The target was a DUF6318 domain-containing protein from Oryzihumus leptocrescens.

Target sequence: MPAAARAHTPAGAEAFARYFFAQFNASLQQAKPDLLGGLASDACKSCQAFIDTAVEYRTNGQHYSGEPFTVATVGAIDQQGNDETRVLVSGVQHPGAVVDASGKIVQQTKYQKGQFSVHLKWINGAWVAEELKVVK

Starting minibinder sequence: MRITISSDNPELRRRLERAVRRWLRENGISERDVEEAVVRVYDEKNNFMQLTVKLKDGRVYPLLPFSAKD

Predicted structure:
């Protein structure tokens, strides 16, 4: 995890949100759900959706070819003291593919814009993703 | 087309069926070309759903969360 993402500041929360999506990408590219699961609260149902996709890839011997979600901007949009921050993340899914162990394409994806409000809490000296909300 | 939705809430199911059809139109996909559309509801409150559309030619969409807003 980058040092910037460990800072107990709004800028640290922004860096963490960016790191969260980098780990989401890696979890699908490597079929390793634990890369993302360590960043999310057990209460984050929306995070579980992303983790479940990586678990499915691992179970089926599949992985994402390319980058699933390219982050364009991050920005803290709401703060509740020092320990809670909502970060708006905007980005895109490029056309891409899910492949099996032999390299056969089993799923294709389309270009799609995505916008998420990421609710972060500072717990035990670290940011944790508590909830994701689809904005657009 | 067969639509499968992982929710027992009748109002949400109707909304999601409309949203699936709208998504297909916006993406230039004819319902006649669709074998199955599956919507997994993860967080209804935060509008966090995942749509998978399987076409008769084998193509499957999408990866990002799907909005159920009308």
């Amino acid at each position: 995890m980058p040092a910037a993402a460990r800072a107990h500041t709004p800028a640290g929360a922004e860096a963490f949100a960016r790191y969260f999506f980098a780990q989401f990408n890696a979890s699908l590219q490597q079929a390793k759900p634990d890369l993302l699961g360590g960043l999310a609260s057990d209460a984050c149902k929306s995070c579980q959706a992303f983790i479940d996709t990586a678990v499915e890839y691992r179970t089926n011997g599949q992985h994402y070819s390319g980058e699933p979600f390219t982050v364009a901007t991050v920005g803290a949009i709401d703060q509740q003291g020092n320990d809670e921050t909502r970060v708006l993340v905007s980005g895109v899914q490029h056309p891409g593919a899910v492949v099996d162990a032999s390299g056969k394409i089993v799923q294709q994806t389309k270009y799609q814009k995505g916008q998420f409000s990421v609710h972060l809490k500072w717990i035990n000296g670290a940011w944790v993703a508590e909830e994701l909300k689809v904005v657009k | 087309m067969r639509i499968t939705i992982s929710s027992d809430n009748p109002e949400l199911r109707r909304r999601l069926e409309r949203a699936v059809r709208r998504w297909l139109r916006e993406n230039g996909i004819s319902e006649r070309d669709v074998e199955e559309a599956v919507v997994r509801v993860y967080d209804e409150k935060n509008n966090f759903m995942q749509l998978t559309v399987k076409l008769k030619d084998g193509r499957v969409y999408p990866l990002l969360p799907f909005s159920a807003k009308d």

The structures and binding effects described here may be plausible, but all were computed and none was measured.

The first variant, N46→D + L63→Y, was predicted to bind more weakly than its parent, the starting design. In the parent, the binder's loop residue N46 hydrogen-bonded to target E131, while L63, on strand 4, lay against target L28, Y64 and P68. An aspartate might have been repelled by the glutamate, or a tyrosine crowded, but the variant could not be placed reliably enough to tell.

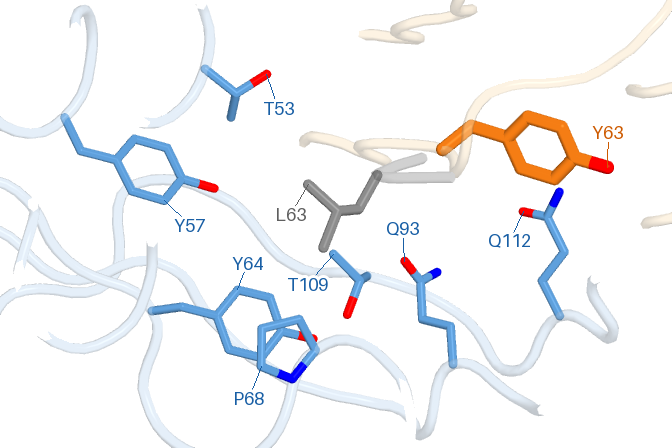
L63→Y is laid onto the parent's pose near target Y64, P68 and Q93, with the old side chain gray, the new one orange and target residues blue. Here and below, any dashes link polar atoms that lie close in one sampled model; the text goes by what most predictions agree on, which may be fewer bonds.

V60→D + L64→W was predicted to be neutral, so the parent was kept. On binder strand 4, D60 preserved valine's contact with target Q107 and its backbone hydrogen bond to target Q108, a bond that needs no particular side chain. In the following loop, tryptophan traded leucine's contacts with target F69 and Q93 for the helix residues A49 and F50, apparently an even exchange.

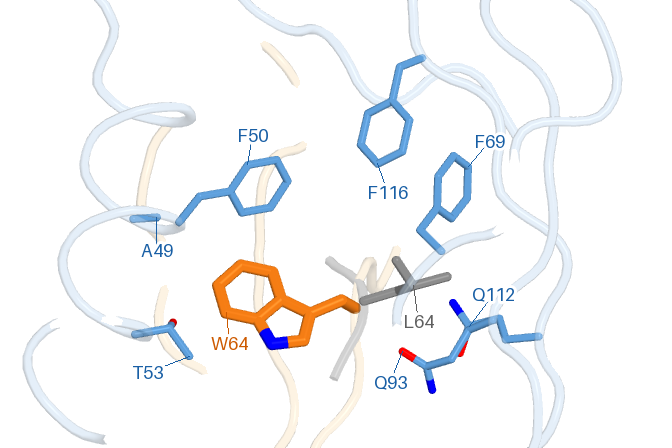
L64→W is shown among target A49, F50, F69 and Q93.

With N47→F + F48→I, on strand 3, the design was expected to be a weaker binder. The parent's N47 only grazed target V134, but F48 sat in a largely hydrophobic patch formed by target S46, A49, F50, F116, L132 and V134. A smaller, branched isoleucine may have filled it poorly, although no dependable pose emerged and the added phenylalanine could also have been responsible.

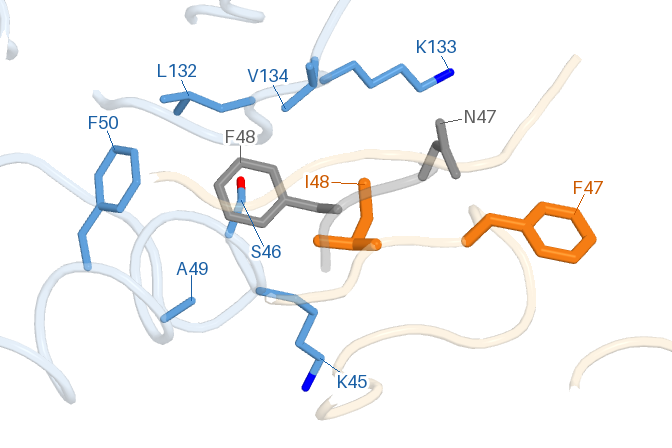
N47→F + F48→I is shown beside target S46, A49, F50, L132 and V134.

F48→Q + R59→S was predicted to be deleterious. It offered a polar amide to the same hydrophobic patch and shortened a strand 4 side chain that had rested on target Q108. Either substitution could have cost packing, but the variant's position on the target was too uncertain to confirm this.

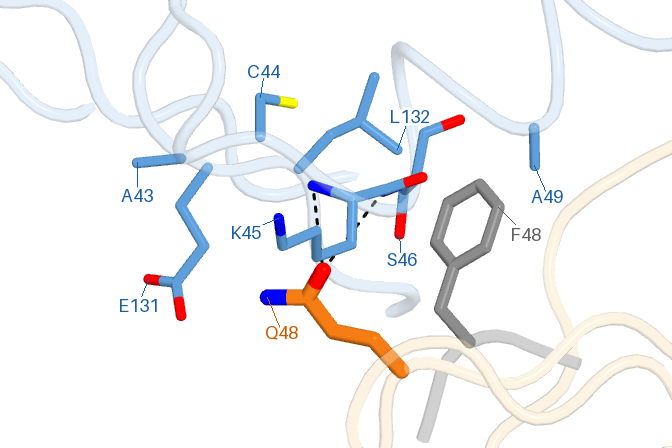
F48→Q is shown with target K45, S46, A49 and L132.

For N46→E + L63→E, the prediction was weaker binding. One new carboxylate replaced the hydrogen-bonding partner of target E131, and the other replaced a leucine nestled against target L28, Y64 and P68. Burying a charge among such residues is generally costly, though without a trustworthy model of the complex that explanation remained an inference.

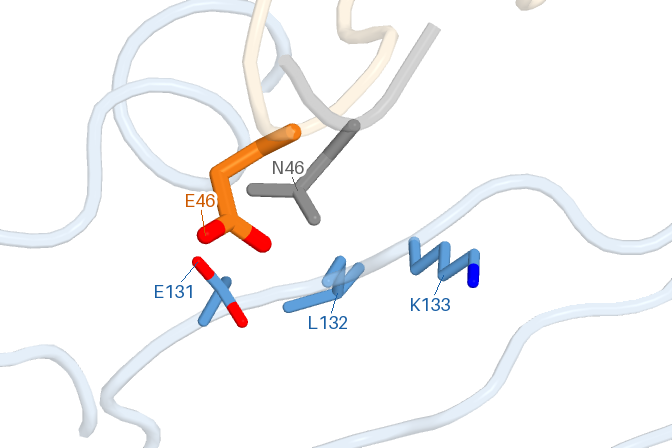
N46→E is laid onto the parent's pose beside target E131, L132 and K133.

The variant N46→S + L64→P was expected to bind more weakly. Serine may have been too short to reach target E131 as asparagine had. The parent's L64 made a backbone hydrogen bond to target Q93, and proline, which restricts the backbone and lacks an amide hydrogen, could have disturbed that loop. The new contacts could not be established.

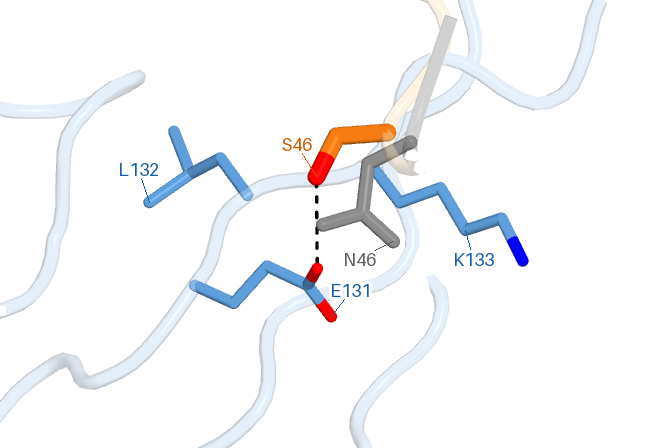
N46→S is shown next to target E131, L132 and K133.

Combining F48→V + Y61→L was predicted to be deleterious. Both substitutions removed aromatic rings from the binder, one from the patch around target F50 and F116, the other from along target Q108, T109 and K110. The smaller replacements plausibly covered less surface, but the variant found no convincing placement.

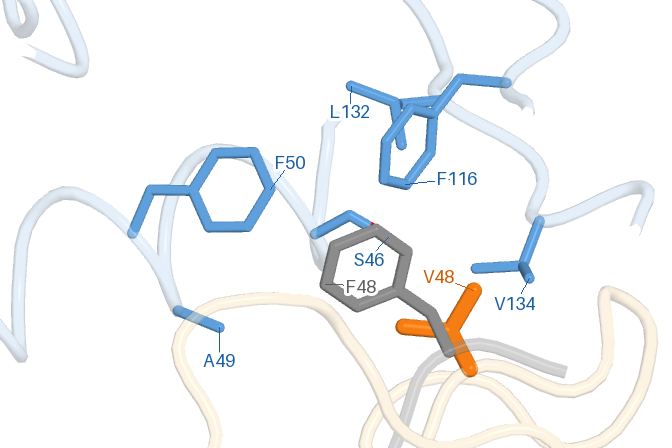
F48→V is shown facing target A49, F50, F116, L132 and V134.

Q50→K + L55→T, both on strand 3, left predicted binding about the same. Lysine kept glutamine's hydrogen bond to target T53 and added a salt bridge to target E56, while binder position 55 made no lasting contact before or after. The charge pairing brought no evident benefit, perhaps because water competes well for such groups, and the variant was not carried forward.

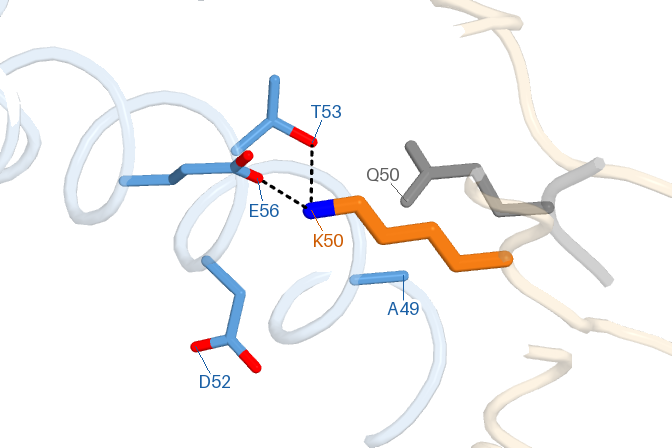
Q50→K is shown alongside target A49, D52, T53 and E56.

A weaker binder was expected from R40→N + L63→N. The parent's R40, on strand 2, formed a salt bridge with target E56 that a short, uncharged asparagine could not reproduce. Binder position 63 again lost a hydrophobic leucine to a more polar residue. Either loss might have mattered, but the modelled arrangement was unreliable.

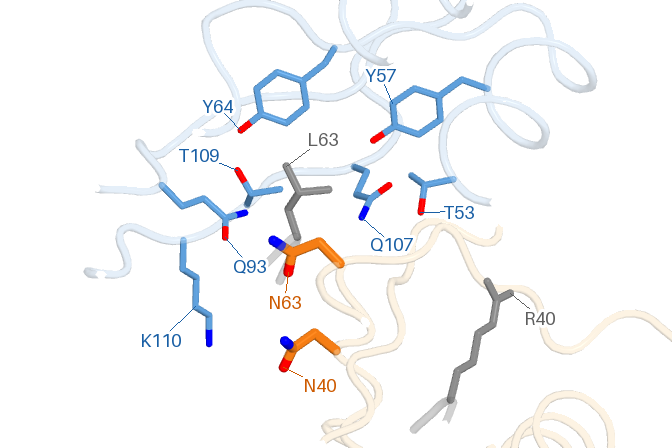
R40→N + L63→N is shown with target T53, Y57, Y64 and Q93.

D43→E + R59→Y was predicted to bind more weakly. On binder strand 2, D43 already lay near the like charge of target E131, and a longer glutamate might have sharpened the repulsion. Tyrosine also put a rigid ring where a flexible arginine had met target Q108. With no secure pose, neither idea could be checked.

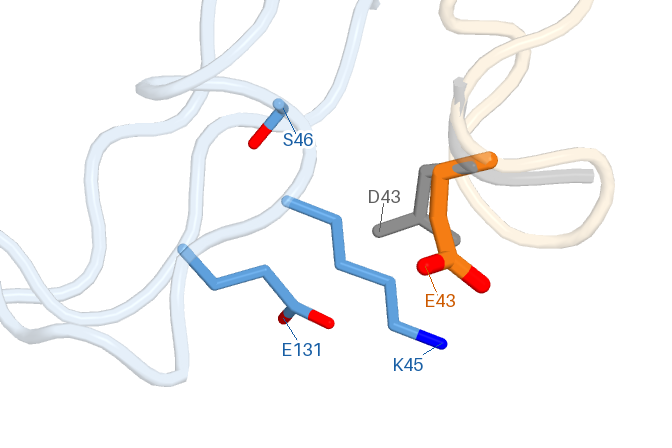
D43→E is shown near target K45, S46 and E131.

The neighboring substitutions Y42→F + D43→V were predicted to be deleterious. The parent's contacts did not explain this: phenylalanine retained the ring that had leaned on target Q48 and A49, and valine removed a negative charge near target E131. The variant's own contacts were uncertain, but removing an apparent repulsion had not been enough to improve the design.

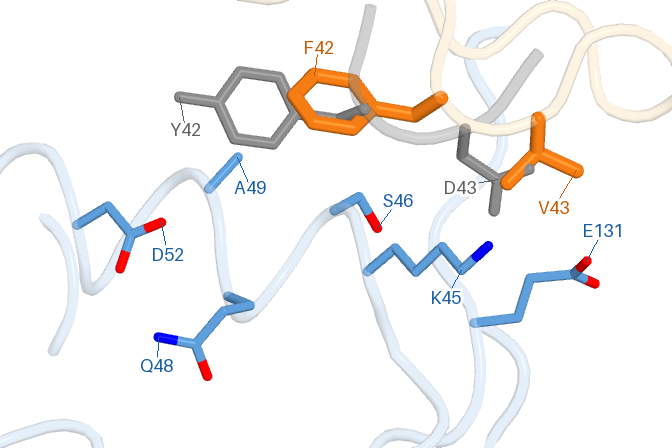
Y42→F + D43→V is shown beside target Q48, A49, D52 and E131.

N46→E + F48→L was expected to give a weaker binder. Leucine kept binder position 48 hydrophobic but lacked the broad, flat face that phenylalanine had presented to target F50, F116 and their neighbors. Glutamate brought a like charge toward target E131. The complex was again poorly defined, and the two effects could not be separated.

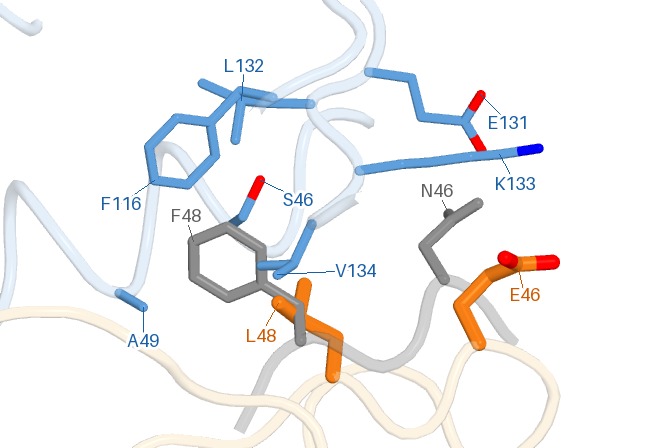
N46→E + F48→L is shown with target F116, E131, L132, K133 and V134.

N46→E + Y61→Q was predicted to be neutral, leaving the starting design as the parent. Binder E46 lost the hydrogen bond but stayed against target E131 and K133, so glutamate there was not invariably harmful. Binder Q61 gave up tyrosine's packing and made a backbone hydrogen bond to target Q107. Gains elsewhere may have compensated, as binder Y42 reached target D52 and binder R59 formed a salt bridge with target E56.

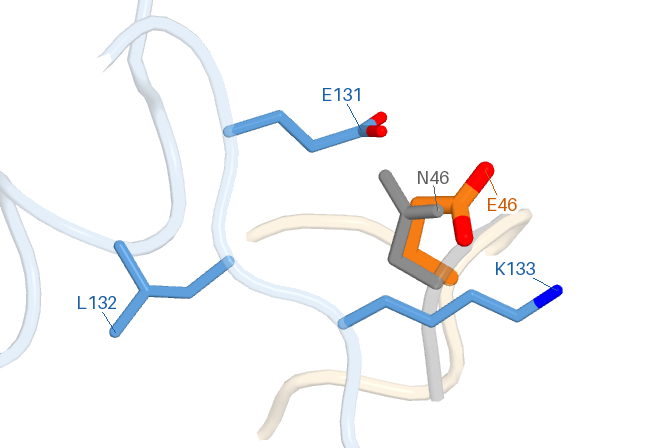
N46→E is shown against target E131, L132 and K133.

S6→T + P62→V was predicted to bind far more tightly and became the new parent. Binder position 6, in a loop, had no steady contact in either form. On strand 4, P62 had only brushed target Q107 and Q112, whereas V62 packed against Q107 and made a backbone-to-backbone hydrogen bond with target Q108. Valine favors an extended strand and has the amide hydrogen that proline lacks, so better strand pairing was the likeliest explanation, although valine was not tested alone. The whole pose also shifted, bringing binder W23 onto target K110, binder L64 onto target A49, and binder R40 into a salt bridge with target D52.

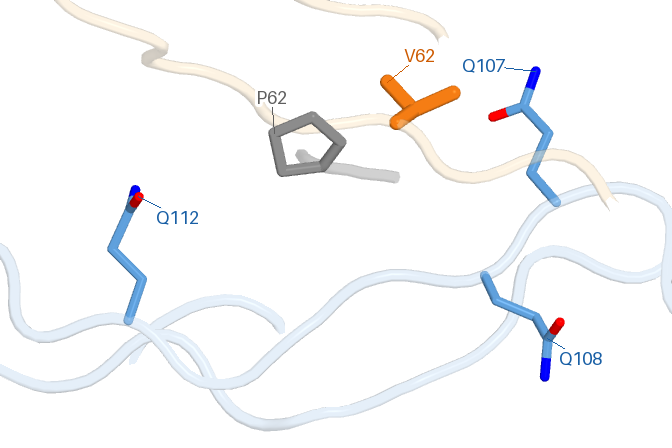
P62→V is shown beside target Q107, Q108 and Q112.

On this parent, R59→M + V60→A was predicted to be deleterious. Methionine lay more fully against target Q108 than arginine had, and alanine kept both the contact with target Q107 and the backbone bond to Q108. The contacts therefore offered no explanation. Alanine's low preference for strands was a doubtful one too, since aspartate, also a poor strand former, had been tolerated there earlier.

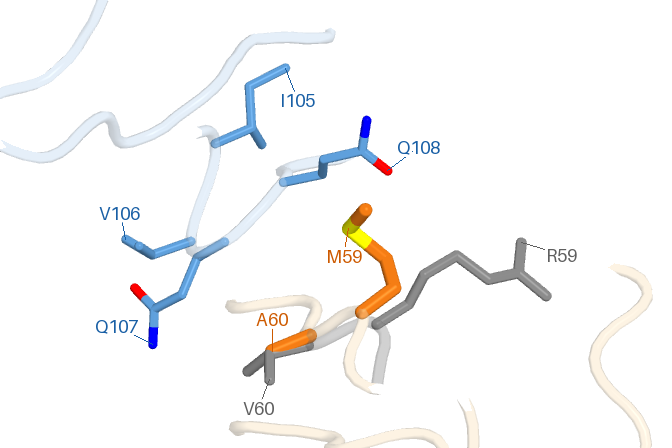
R59→M + V60→A is shown along target I105, V106, Q107 and Q108.

Little change in binding was expected from N46→R + P65→S, and it was not adopted. Arginine replaced the hydrogen bond to target E131 with a salt bridge and kept the backbone bond to target V134 that N46 made in this parent. Serine preserved proline's backbone bond to target Q112 and its contact with target F116, but not that with V134. Elsewhere, binder Q50 gained a hydrogen bond to target T53 while binder R40 lost its bridge to target D52, among other exchanges that seemed to cancel.

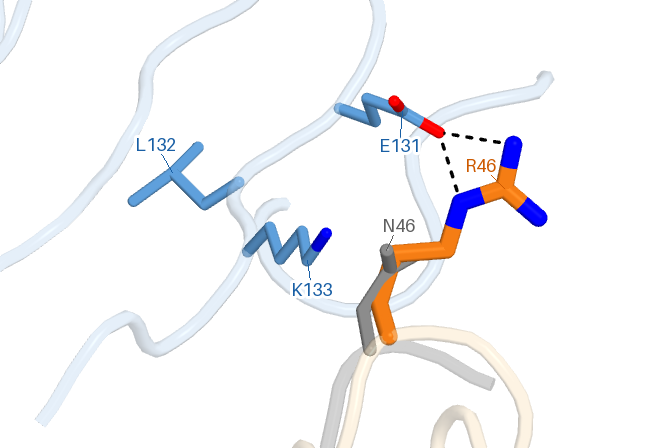
N46→R is shown with target E131, L132 and K133.

V62→P + K69→A was predicted to bind far more weakly. Restoring proline removed that position's backbone bond to target Q108. Binder R40 also parted from target D52, and binder L64 from target A49 and F50. Binder position 69 merely skimmed target K136 with either side chain. Because the binder still carried T6, the result strengthened the inference that V62 had driven the earlier gain.

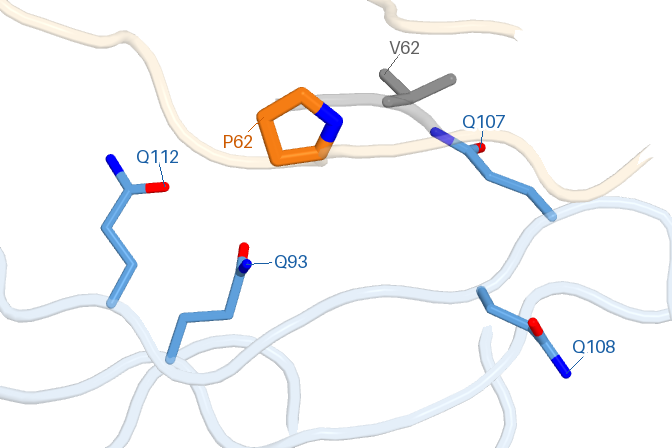
V62→P is shown near target Q93, Q107, Q108 and Q112.

L63→V + K69→E was expected to be a stronger binder and was carried forward as the parent. In the shifted pose, binder position 63 made only glancing contact with target Q112, whether leucine or valine, and E69 made no persistent contact, so the interface did not account for the gain. Valine may have steadied strand 4, or removing a positive charge near target K136 may have helped.

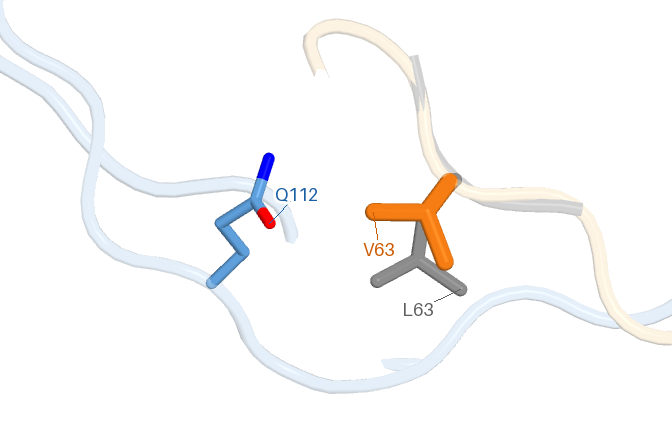
L63→V is shown next to target Q112.

F48→N + L64→S was predicted to be neutral, and the parent stayed. Asparagine gave up much of phenylalanine's hydrophobic packing but hydrogen-bonded to target S46 and still touched target V134, while serine lost leucine's hold on target A49 and F50. Binder D43 gained hydrogen bonds to target S46 and no longer lay close to target E131, although binder R40 and Y42 lost their bonds to target D52. The new polar network may have offset these losses, which suggested that the ring was replaceable in this setting.

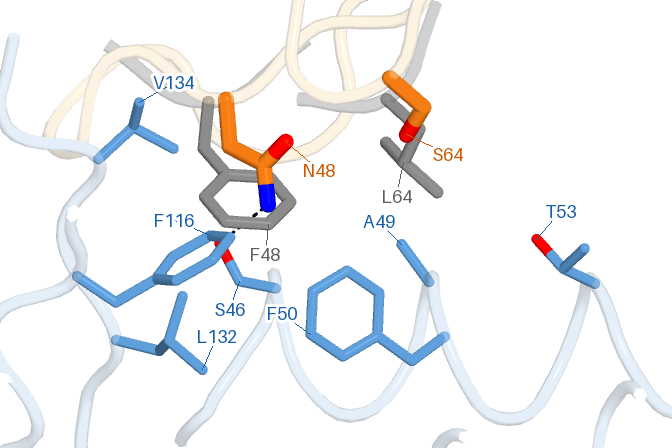
F48→N + L64→S is shown among target S46, A49, F50, F116 and V134.

The best design overall carried S6→T + P62→V + L63→V + K69→E. It was predicted to bind far more tightly than the starting design, with a confidently modelled interface.

Final sequence: MRITITSDNPELRRRLERAVRRWLRENGISERDVEEAVVRVYDEKNNFMQLTVKLKDGRVYVVLPFSAED

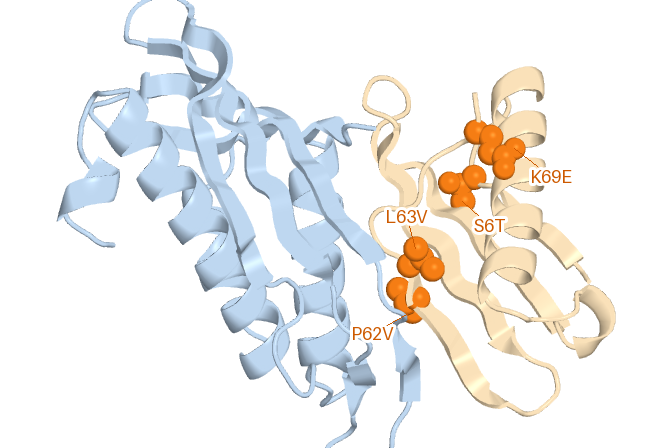
The whole final complex is shown with the target pale blue, the binder pale orange and the side chains that differ from the start as orange spheres.

Above all, the predictions favored a binder strand able to pair with the target's Q107–Q108 edge. Binder V60 and V62 supplied the backbone hydrogen bonds, while Y61, W23 and N27 packed around target K110. A strand-forming residue such as valine suited position 62, and proline there was the clearest thing to avoid. Valine at 63 and glutamate at 69 were favored as a pair.

The favored design also covered the target's hydrophobic surface at A49, F50, F116, L132 and V134, using binder F48, L64 and P65. Phenylalanine was the safest choice at 48: variants with isoleucine, valine, leucine or glutamine were all predicted to be weaker, though each carried another substitution, and only the variant with asparagine, which formed new hydrogen bonds, held level.

Around that core, the predictions favored keeping binder R40 and Y42 as polar partners for target D52, and N46 against target E131 and the backbone of V134. Position 46 could accept a long side chain of either charge in some combinations. Variants that added salt bridges from binder positions 46 or 50 brought no predicted gain, so backbone pairing appeared to matter more to this target than extra charge pairs.